The difficulty at this site is that grease and charge sit side by side. The target's Phe15, Ile24, Leu39, Leu41 and Phe80 form a hydrophobic patch that water would gladly leave. Around it stand charged residues: Arg11 and Arg14 on one helix, Asp18 at the end of that helix, and Glu78 in a loop. A binder has to fill the patch while answering the charges at its rim.

The target was an IscA/HesB family protein from Desulfatitalea, a family known for its part in iron–sulfur cluster assembly.

Target sequence: MLNVTDAAQERIARFFDDNEIKPIRVFMASRCGGSQMALALDSIHPDDATFEFAGIQYVVDKVFLELAQPIEIDFAGEGFKVTTALPSNGGCGGCGSSESCCS

The binder was a nanobody of 113 residues, numbered sequentially along the chain rather than by an antibody scheme.

Starting nanobody sequence: DVQLQASGGGSVQAGGSLRLSCVASQNIRHFLFMGWYRQVPGSQRERVALIDGDEIEYAGSVEGRFTISRDNAKNSIYLQMNNLKPEDSAVYYCRALDLQNYWGQGTQVTVSS

Modelled complex:
Amino acid sequence: MLNVTDAAQERIARFFDDNEIKPIRVFMASRCGGSQMALALDSIHPDDATFEFAGIQYVVDKVFLELAQPIEIDFAGEGFKVTTALPSNGGCGGCGSSESCCS
Amino acid sequence: DVQLQASGGGSVQAGGSLRLSCVASQNIRHFLFMGWYRQVPGSQRERVALIDGDEIEYAGSVEGRFTISRDNAKNSIYLQMNNLKPEDSAVYYCRALDLQNYWGQGTQVTVSS
Repeated sequence: MLNVTDAAQERIARFFDDNEIKPIRVFMASRCGGSQMALALDSIHPDDATFEFAGIQYVVDKVFLELAQPIEIDFAGEGFKVTTALPSNGGCGGCGSSESCCS
Repeated sequence: DVQLQASGGGSVQAGGSLRLSCVASQNIRHFLFMGWYRQVPGSQRERVALIDGDEIEYAGSVEGRFTISRDNAKNSIYLQMNNLKPEDSAVYYCRALDLQNYWGQGTQVTVSS
């Protein structure tokens, strides 16, 4: 299951005011010493589950979704916050609050 | 692969002025927001000024003295810092947000009393 909060939907709508509308991929990105949830523009692939909120499509790899659900996209303070049920093992999650971890 | 390059730091006497620049590698109209942050060693990075769409916000400690501005033609934002105080000394960072966060390299500002 994927949920996108009203706050995140509003900010994503604003993003698309100045950008070409494309699906948003929700995925686990590799960062220095670990992994963290990320968003990027992408196309829909055969192996994706698709979700739609307020006319915007979100795509998630089906296999990943089964492991990571429930996934929630929120916007809090100064950025998008993506949460998942996956345990934080081997990830950059402990130093993810500092950008220096990934440079 | 967005890159931000901050510049314009330096040393000034208290009461002086500096102007910081941050140049982005892409058209800055595509960002949800851009802003300036600063950090003193041993402290958390703090927000100084933010452009969020058409809205501008400042930290209370700099309001009235600092002005953030945007020049879309040059893919740049600026921070005009007037009436500088020693407590304004810090490394200043430029930040941008689209679906991901981007940070520039810091530029040192040092204010002597």

In the starting model, the binder's Leu99 filled the patch, with Leu32 beside it. Asp52 faced the two arginines, while Tyr37, Arg47 and Arg95 gathered around Glu78. All the structures and binding effects described here were computed from models; none was measured in a laboratory.

Each round changed one residue of the current best design, the parent.

## Round 1: leucine in place of Asp98

Asp98 sat in CDR3, next to Leu99, and its side chain lay against the target's Phe15. The mutation exchanged a charged side chain for a greasy one.

The variant was predicted to bind much more weakly, so the starting design remained the parent. The model settled on no trustworthy placement, which leaves no new contacts to read. Possibly leucine was too bulky for this spot, even though it suits an aromatic neighbor in polarity.

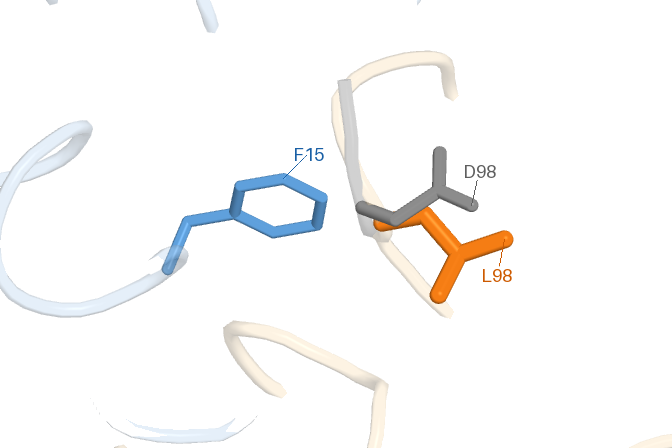
Leucine in place of the binder's Asp98, laid onto the parent's pose near the target's Phe15, with the old side chain gray, the new one orange and the target blue. Each close-up shows one of several predicted models, with close polar atoms joined by dashes; a bond that most other predictions lack is treated as absent in the text.

## Round 2: glycine in place of Asp98

The same position came up again, with Asp98 still resting against the target's Phe15. This time the mutation removed the side chain altogether.

The variant was predicted to bind more tightly, and it became the new parent. Gly98 made only slight contact with Phe15 and Phe80, while the neighboring Leu97 now also touched the target's Gly79. A likely reason is that glycine took a charge away from an aromatic ring without adding bulk.

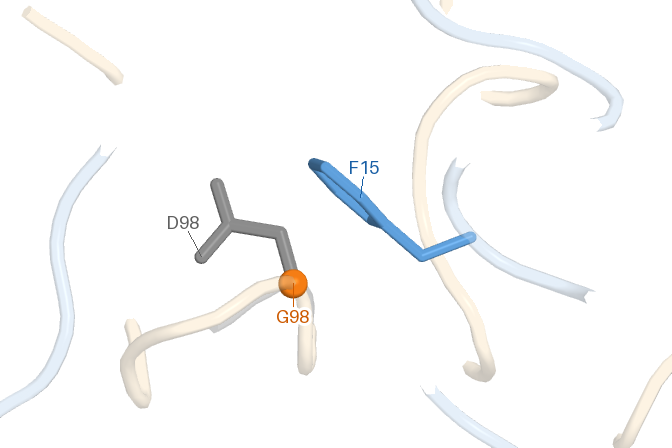
Glycine in place of the binder's Asp98, beside the target's Phe15.

## Round 3: tyrosine in place of Phe33

Phe33, in CDR1, leaned against the target's Glu78. Tyrosine keeps the ring and adds a hydroxyl group.

Predicted binding was essentially unchanged, and the parent stayed. Tyr33 touched Phe75 as well as Glu78, and the whole pose shifted. Trp103 of the binder gained a hydrogen bond to the backbone of the target's Cys102, but Asp52 lost its salt bridge with Arg11. Those gains and losses may roughly have cancelled.

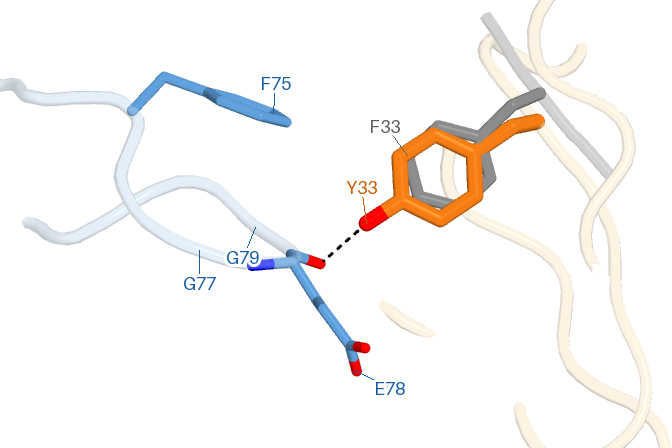
Tyrosine in place of the binder's Phe33, near the target's Phe75, Gly77, Glu78 and Gly79.

## Round 4: tryptophan in place of Asp52

Asp52, in CDR2, formed salt bridges with the target's Arg11 and Arg14. Tryptophan is large, aromatic and uncharged.

This variant was predicted to bind far more weakly, and the parent was kept. The model could not place it with confidence. The plainest inference is that two positively charged arginines lost their negative partner.

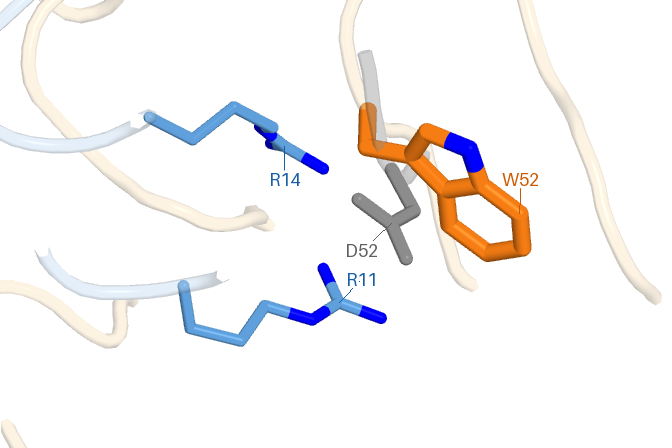
Tryptophan in place of the binder's Asp52, laid onto the parent's pose near the target's Arg11 and Arg14.

## Round 5: arginine in place of His30

His30, in CDR1, worked at the end of the target's helix. Its side chain hydrogen-bonded to the backbone of Asp18, and the residue also packed against Asn19 and hydrogen-bonded to it, in part through its own backbone.

Arginine here was predicted to bind more tightly, and the variant became the parent. Arg30 kept the contacts with Asn19 but gave up the hydrogen bond to Asp18's backbone, and Leu97 let go of Gly79. The listed contacts therefore don't account for the gain. Arginine's full positive charge close to the acidic Asp18 may be part of it.

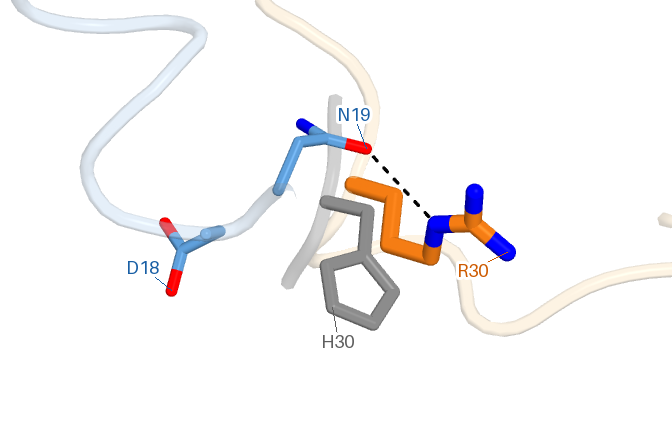
Arginine in place of the binder's His30, near the target's Asp18 and Asn19.

## Round 6: tyrosine in place of Asp52

Asp52 was again the residue exchanged, still paired with the target's Arg11 and Arg14. Tyrosine can form hydrogen bonds but normally carries no charge.

The prediction was for much weaker binding, and the parent stood. Once more no reliable pose emerged. Loss of the negative charge is again the likely cause, and a polar hydroxyl group did not make up for it.

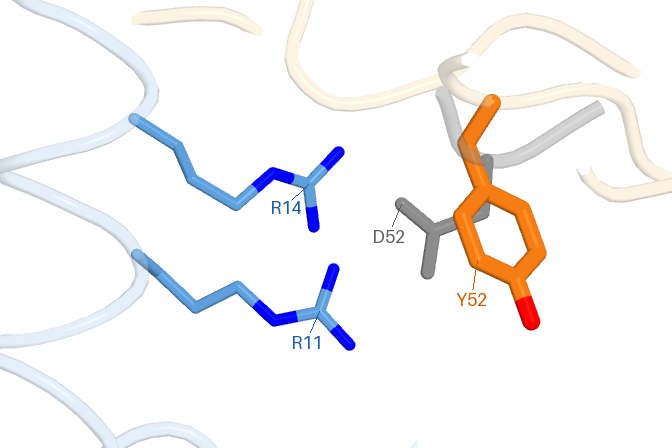
Tyrosine in place of the binder's Asp52, laid onto the parent's pose near the target's Arg11 and Arg14.

## Round 7: tyrosine in place of Leu32

Leu32, in CDR1, packed among the target's Arg11, Arg14, Phe15 and Phe80, and its backbone hydrogen-bonded to Arg14. Tyrosine would bring a larger, aromatic side chain to that spot.

The variant was predicted to bind much more weakly and was not carried forward. Its pose was too uncertain to interpret. Tyrosine's extra size may have been more than this part of the interface could take.

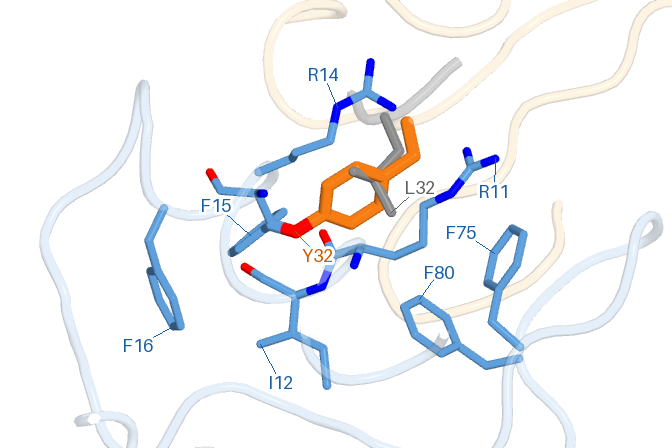
Tyrosine in place of the binder's Leu32, among target residues including Arg11, Arg14, Phe15 and Phe80.

## Round 8: proline in place of Arg30

The parent's Arg30 packed against the target's Asn19 and held it with hydrogen bonds, one of them from the binder's backbone. Proline has a rigid ring and no polar side chain.

A large loss of binding was predicted, so Arg30 stayed. Pro30 still packed against Asn19, but the hydrogen bonds were gone. Elsewhere Leu97 touched Gly79 and Gln100 gained a hydrogen bond to the target's Arg31, neither of which rescued the prediction. Proline probably failed because it offered neither the charge nor the hydrogen bonding of arginine.

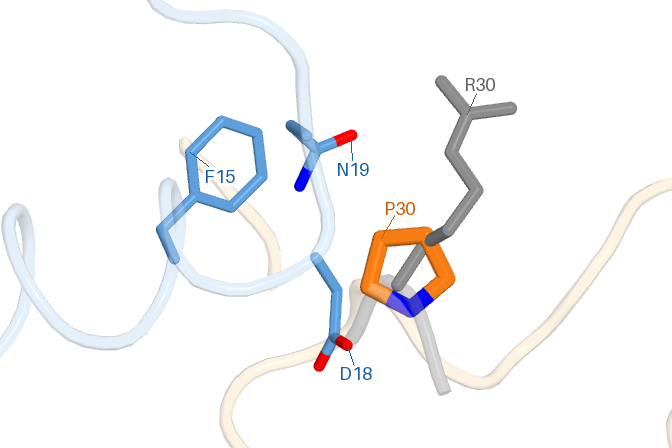
Proline in place of the binder's Arg30, near the target's Phe15, Asp18 and Asn19.

## Round 9: phenylalanine in place of Leu99

Leu99, in CDR3, reached the middle of the patch, touching the target's Phe15, Ile24, Leu39, Ala40, Leu41 and Phe80. Phenylalanine is also hydrophobic, but larger.

The mutation was predicted to bind far more weakly, and the parent was unchanged. No dependable pose came out of the model. Since greasiness was preserved, the different size and shape of the ring are the likelier problem.

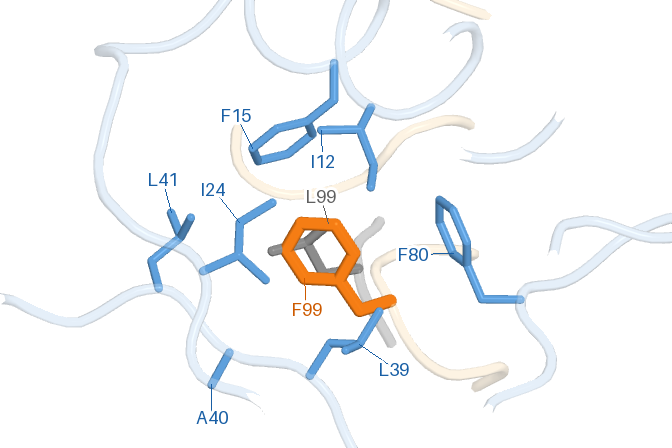
Phenylalanine in place of the binder's Leu99, among target residues including Phe15, Ile24, Leu39, Leu41 and Phe80.

## Round 10: glycine in place of Leu32

Leu32 still packed on the target's Arg11, Arg14, Phe15 and Phe80, with its backbone bonded to Arg14. Glycine would leave the backbone but no side chain.

Binding was predicted to be much weaker, and Leu32 was retained. Gly32 kept only a faint contact with Arg11. The probable reason is simple: the hydrophobic side chain that covered Phe15 and Phe80 was missing.

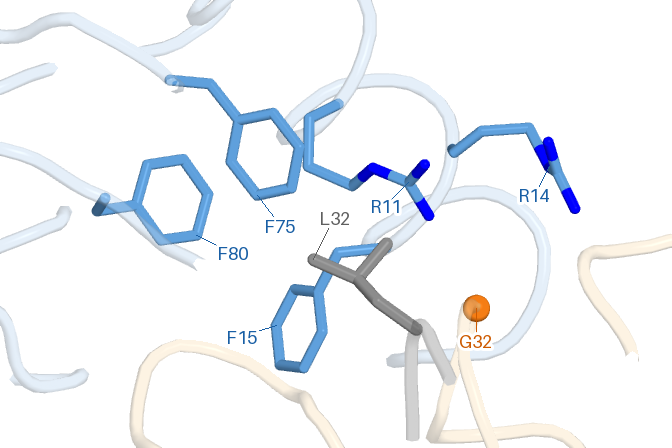
Glycine in place of the binder's Leu32, near the target's Arg11, Arg14, Phe15, Phe75 and Phe80.

## Round 11: serine in place of Phe33

Phe33 was still packed against the target's Glu78. Serine is small and polar.

This variant was predicted to bind more tightly and became the parent. Ser33 had no lasting contact with the target. Leu97 regained Gly79, although Arg95 lost its salt bridge with Glu78. On contacts alone the gain is only partly explained. One inference is that a large greasy ring beside a charged glutamate had been contributing little.

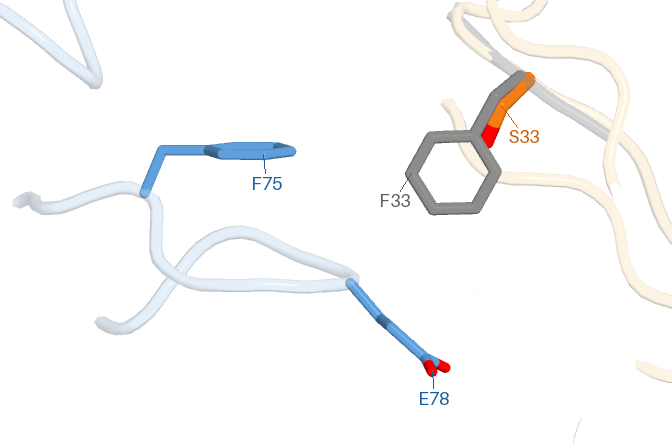
Serine in place of the binder's Phe33, near the target's Phe75 and Glu78.

## Round 12: glutamine in place of Arg95

In this parent, Arg95 of CDR3 packed against the target's Glu78, and its side chain hydrogen-bonded to that residue's backbone. Glutamine is shorter and neutral.

The prediction hardly moved, and the parent was kept. Gln95 made only slight contact with Glu78, but the binder's Asn101 picked up a hydrogen bond to Glu78's backbone. That replacement bond may have balanced the loss.

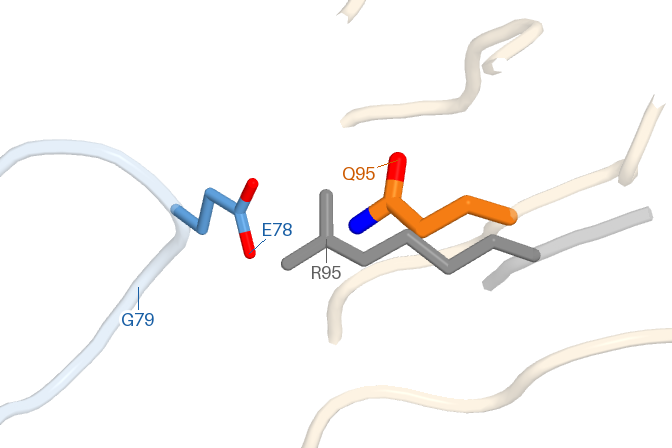
Glutamine in place of the binder's Arg95, near the target's Glu78 and Gly79.

## Round 13: asparagine in place of Arg29

Arg29, in CDR1, lay at the edge of the interface and only grazed the target's Asp18. Asparagine is smaller and has no charge.

The variant was predicted to bind more weakly, and Arg29 remained. Asn29 grazed Asp18 just as before, so the contacts do not explain the drop. Losing a positive charge near an acidic residue is a possible reason.

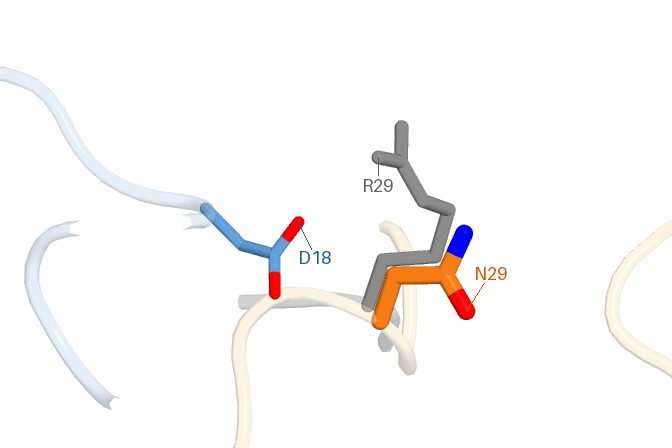
Asparagine in place of the binder's Arg29, near the target's Asp18.

## Round 14: valine in place of Leu99

Leu99 still filled the patch between the target's Phe15, Ile24, Leu39, Ala40, Leu41 and Phe80. Valine is hydrophobic too, and slightly smaller.

Much weaker binding was predicted, and the parent stayed. The model again found no pose it could stand behind. Valine's shorter side chain may have filled the patch poorly.

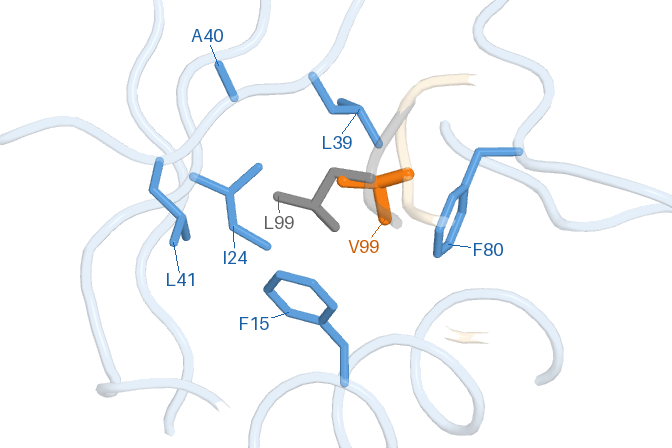
Valine in place of the binder's Leu99, laid onto the parent's pose near the target's Phe15, Ile24, Leu39, Ala40, Leu41 and Phe80.

## Round 15: histidine in place of Arg30

This mutation restored the starting residue at position 30, now in a changed background. Arg30 was packed against the target's Asn19 and hydrogen-bonded to it.

The variant was predicted to bind far more weakly, so arginine was kept. His30 held Asn19 and recovered the hydrogen bond to Asp18's backbone, but Leu32 lost its backbone hydrogen bond to Arg14. Histidine's weaker positive charge near Asp18 may also have counted against it.

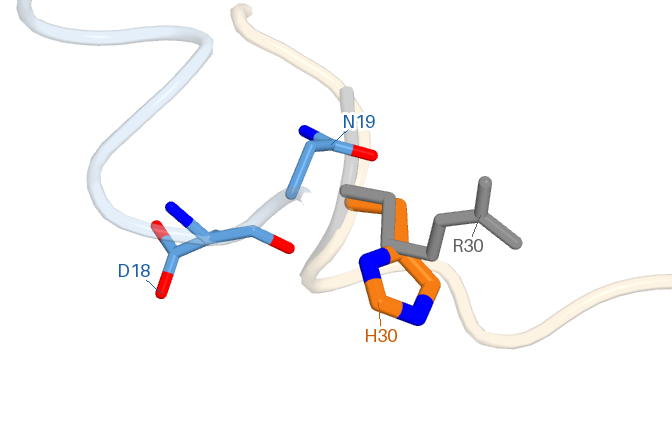
Histidine in place of the binder's Arg30, near the target's Asp18 and Asn19.

## Round 16: proline in place of Leu99

Leu99 held the same six contacts in the patch. Proline is compact and rigid.

The predicted result was a large weakening, and the parent did not change. No believable pose was available. Proline probably could not fill the space that leucine's longer, flexible side chain had occupied.

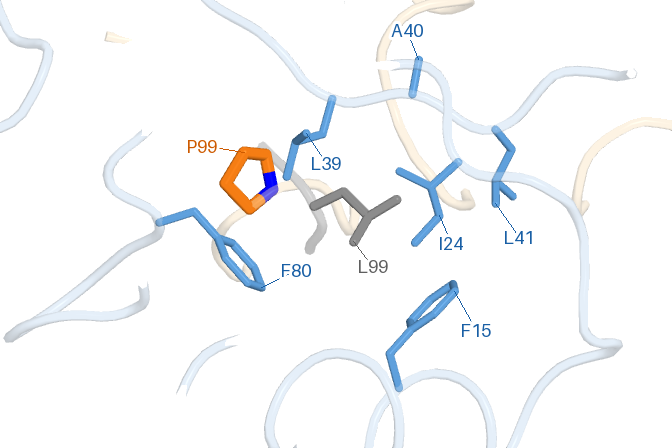
Proline in place of the binder's Leu99, near the target's Phe15, Ile24, Leu39, Ala40, Leu41 and Phe80.

## Round 17: phenylalanine in place of Leu32

Leu32 kept its place against the target's Arg11, Arg14, Phe15 and Phe80, and its backbone bond to Arg14. Phenylalanine is greasy like leucine, but bulkier and aromatic.

It was predicted to bind much more weakly, and Leu32 stayed. The pose could not be trusted. Because hydrophobic character was retained, excess size is the reasonable suspect.

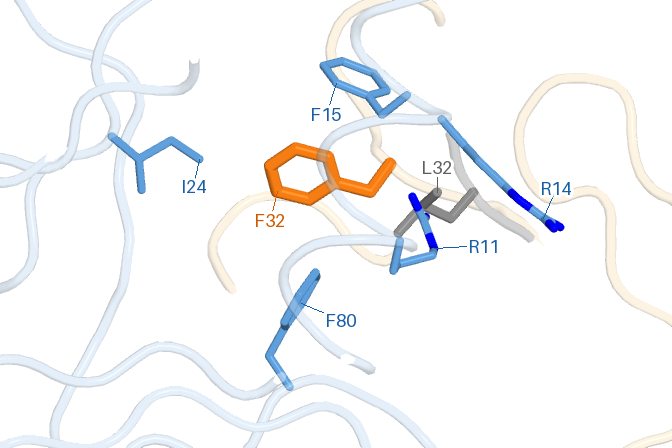
Phenylalanine in place of the binder's Leu32, near the target's Arg11, Arg14, Phe15, Ile24 and Phe80.

## The best design

The best design was the parent from Round 11, carrying Arg30, Ser33 and Gly98. It was predicted to bind far more tightly than the starting nanobody, with a confidently modelled interface.

Final nanobody sequence: DVQLQASGGGSVQAGGSLRLSCVASQNIRRFLSMGWYRQVPGSQRERVALIDGDEIEYAGSVEGRFTISRDNAKNSIYLQMNNLKPEDSAVYYCRALGLQNYWGQGTQVTVSS

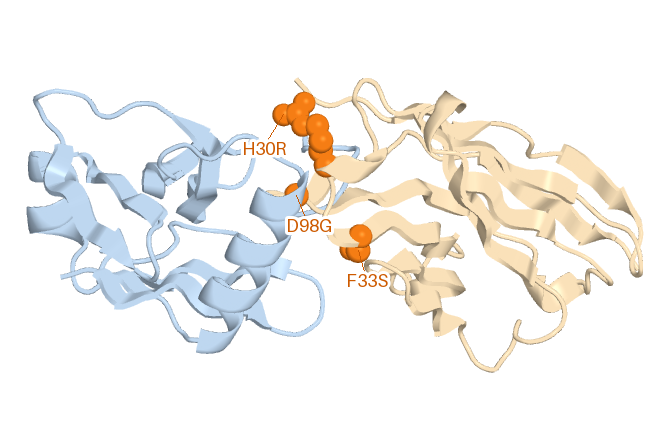
The whole final complex, with the target pale blue, the binder pale orange, and the side chains that differ from the start shown as orange spheres.

## What this target wants from a binder

The predictions favored leucine at the two positions that cover the hydrophobic patch. At 99, phenylalanine, valine and proline all fell far behind; at 32, so did tyrosine, phenylalanine and glycine. Being greasy was not enough: size and shape appeared to matter too.

Position 52 favored a negative charge facing the target's Arg11 and Arg14, and neither aromatic replacement was a substitute. Position 30 favored arginine over histidine and proline, beside Asn19 and near Asp18. Arg29 also seemed worth keeping, though its contacts don't show why.

Two positions did better with less. At 98, glycine surpassed aspartate, while leucine was far worse. At 33, serine surpassed phenylalanine, and tyrosine changed nothing. Around Glu78 there was some freedom, since Arg95 and glutamine came out about equal. Tyr37, Leu97 and Gln100 also touched the target in the final model, but were never varied, so their importance remains open.

For a new binder, the predictions favor a well-fitted leucine core, an acid for the arginines and a positive charge near Asp18. They advise against bulk at position 98, and against giving up the charge at position 52.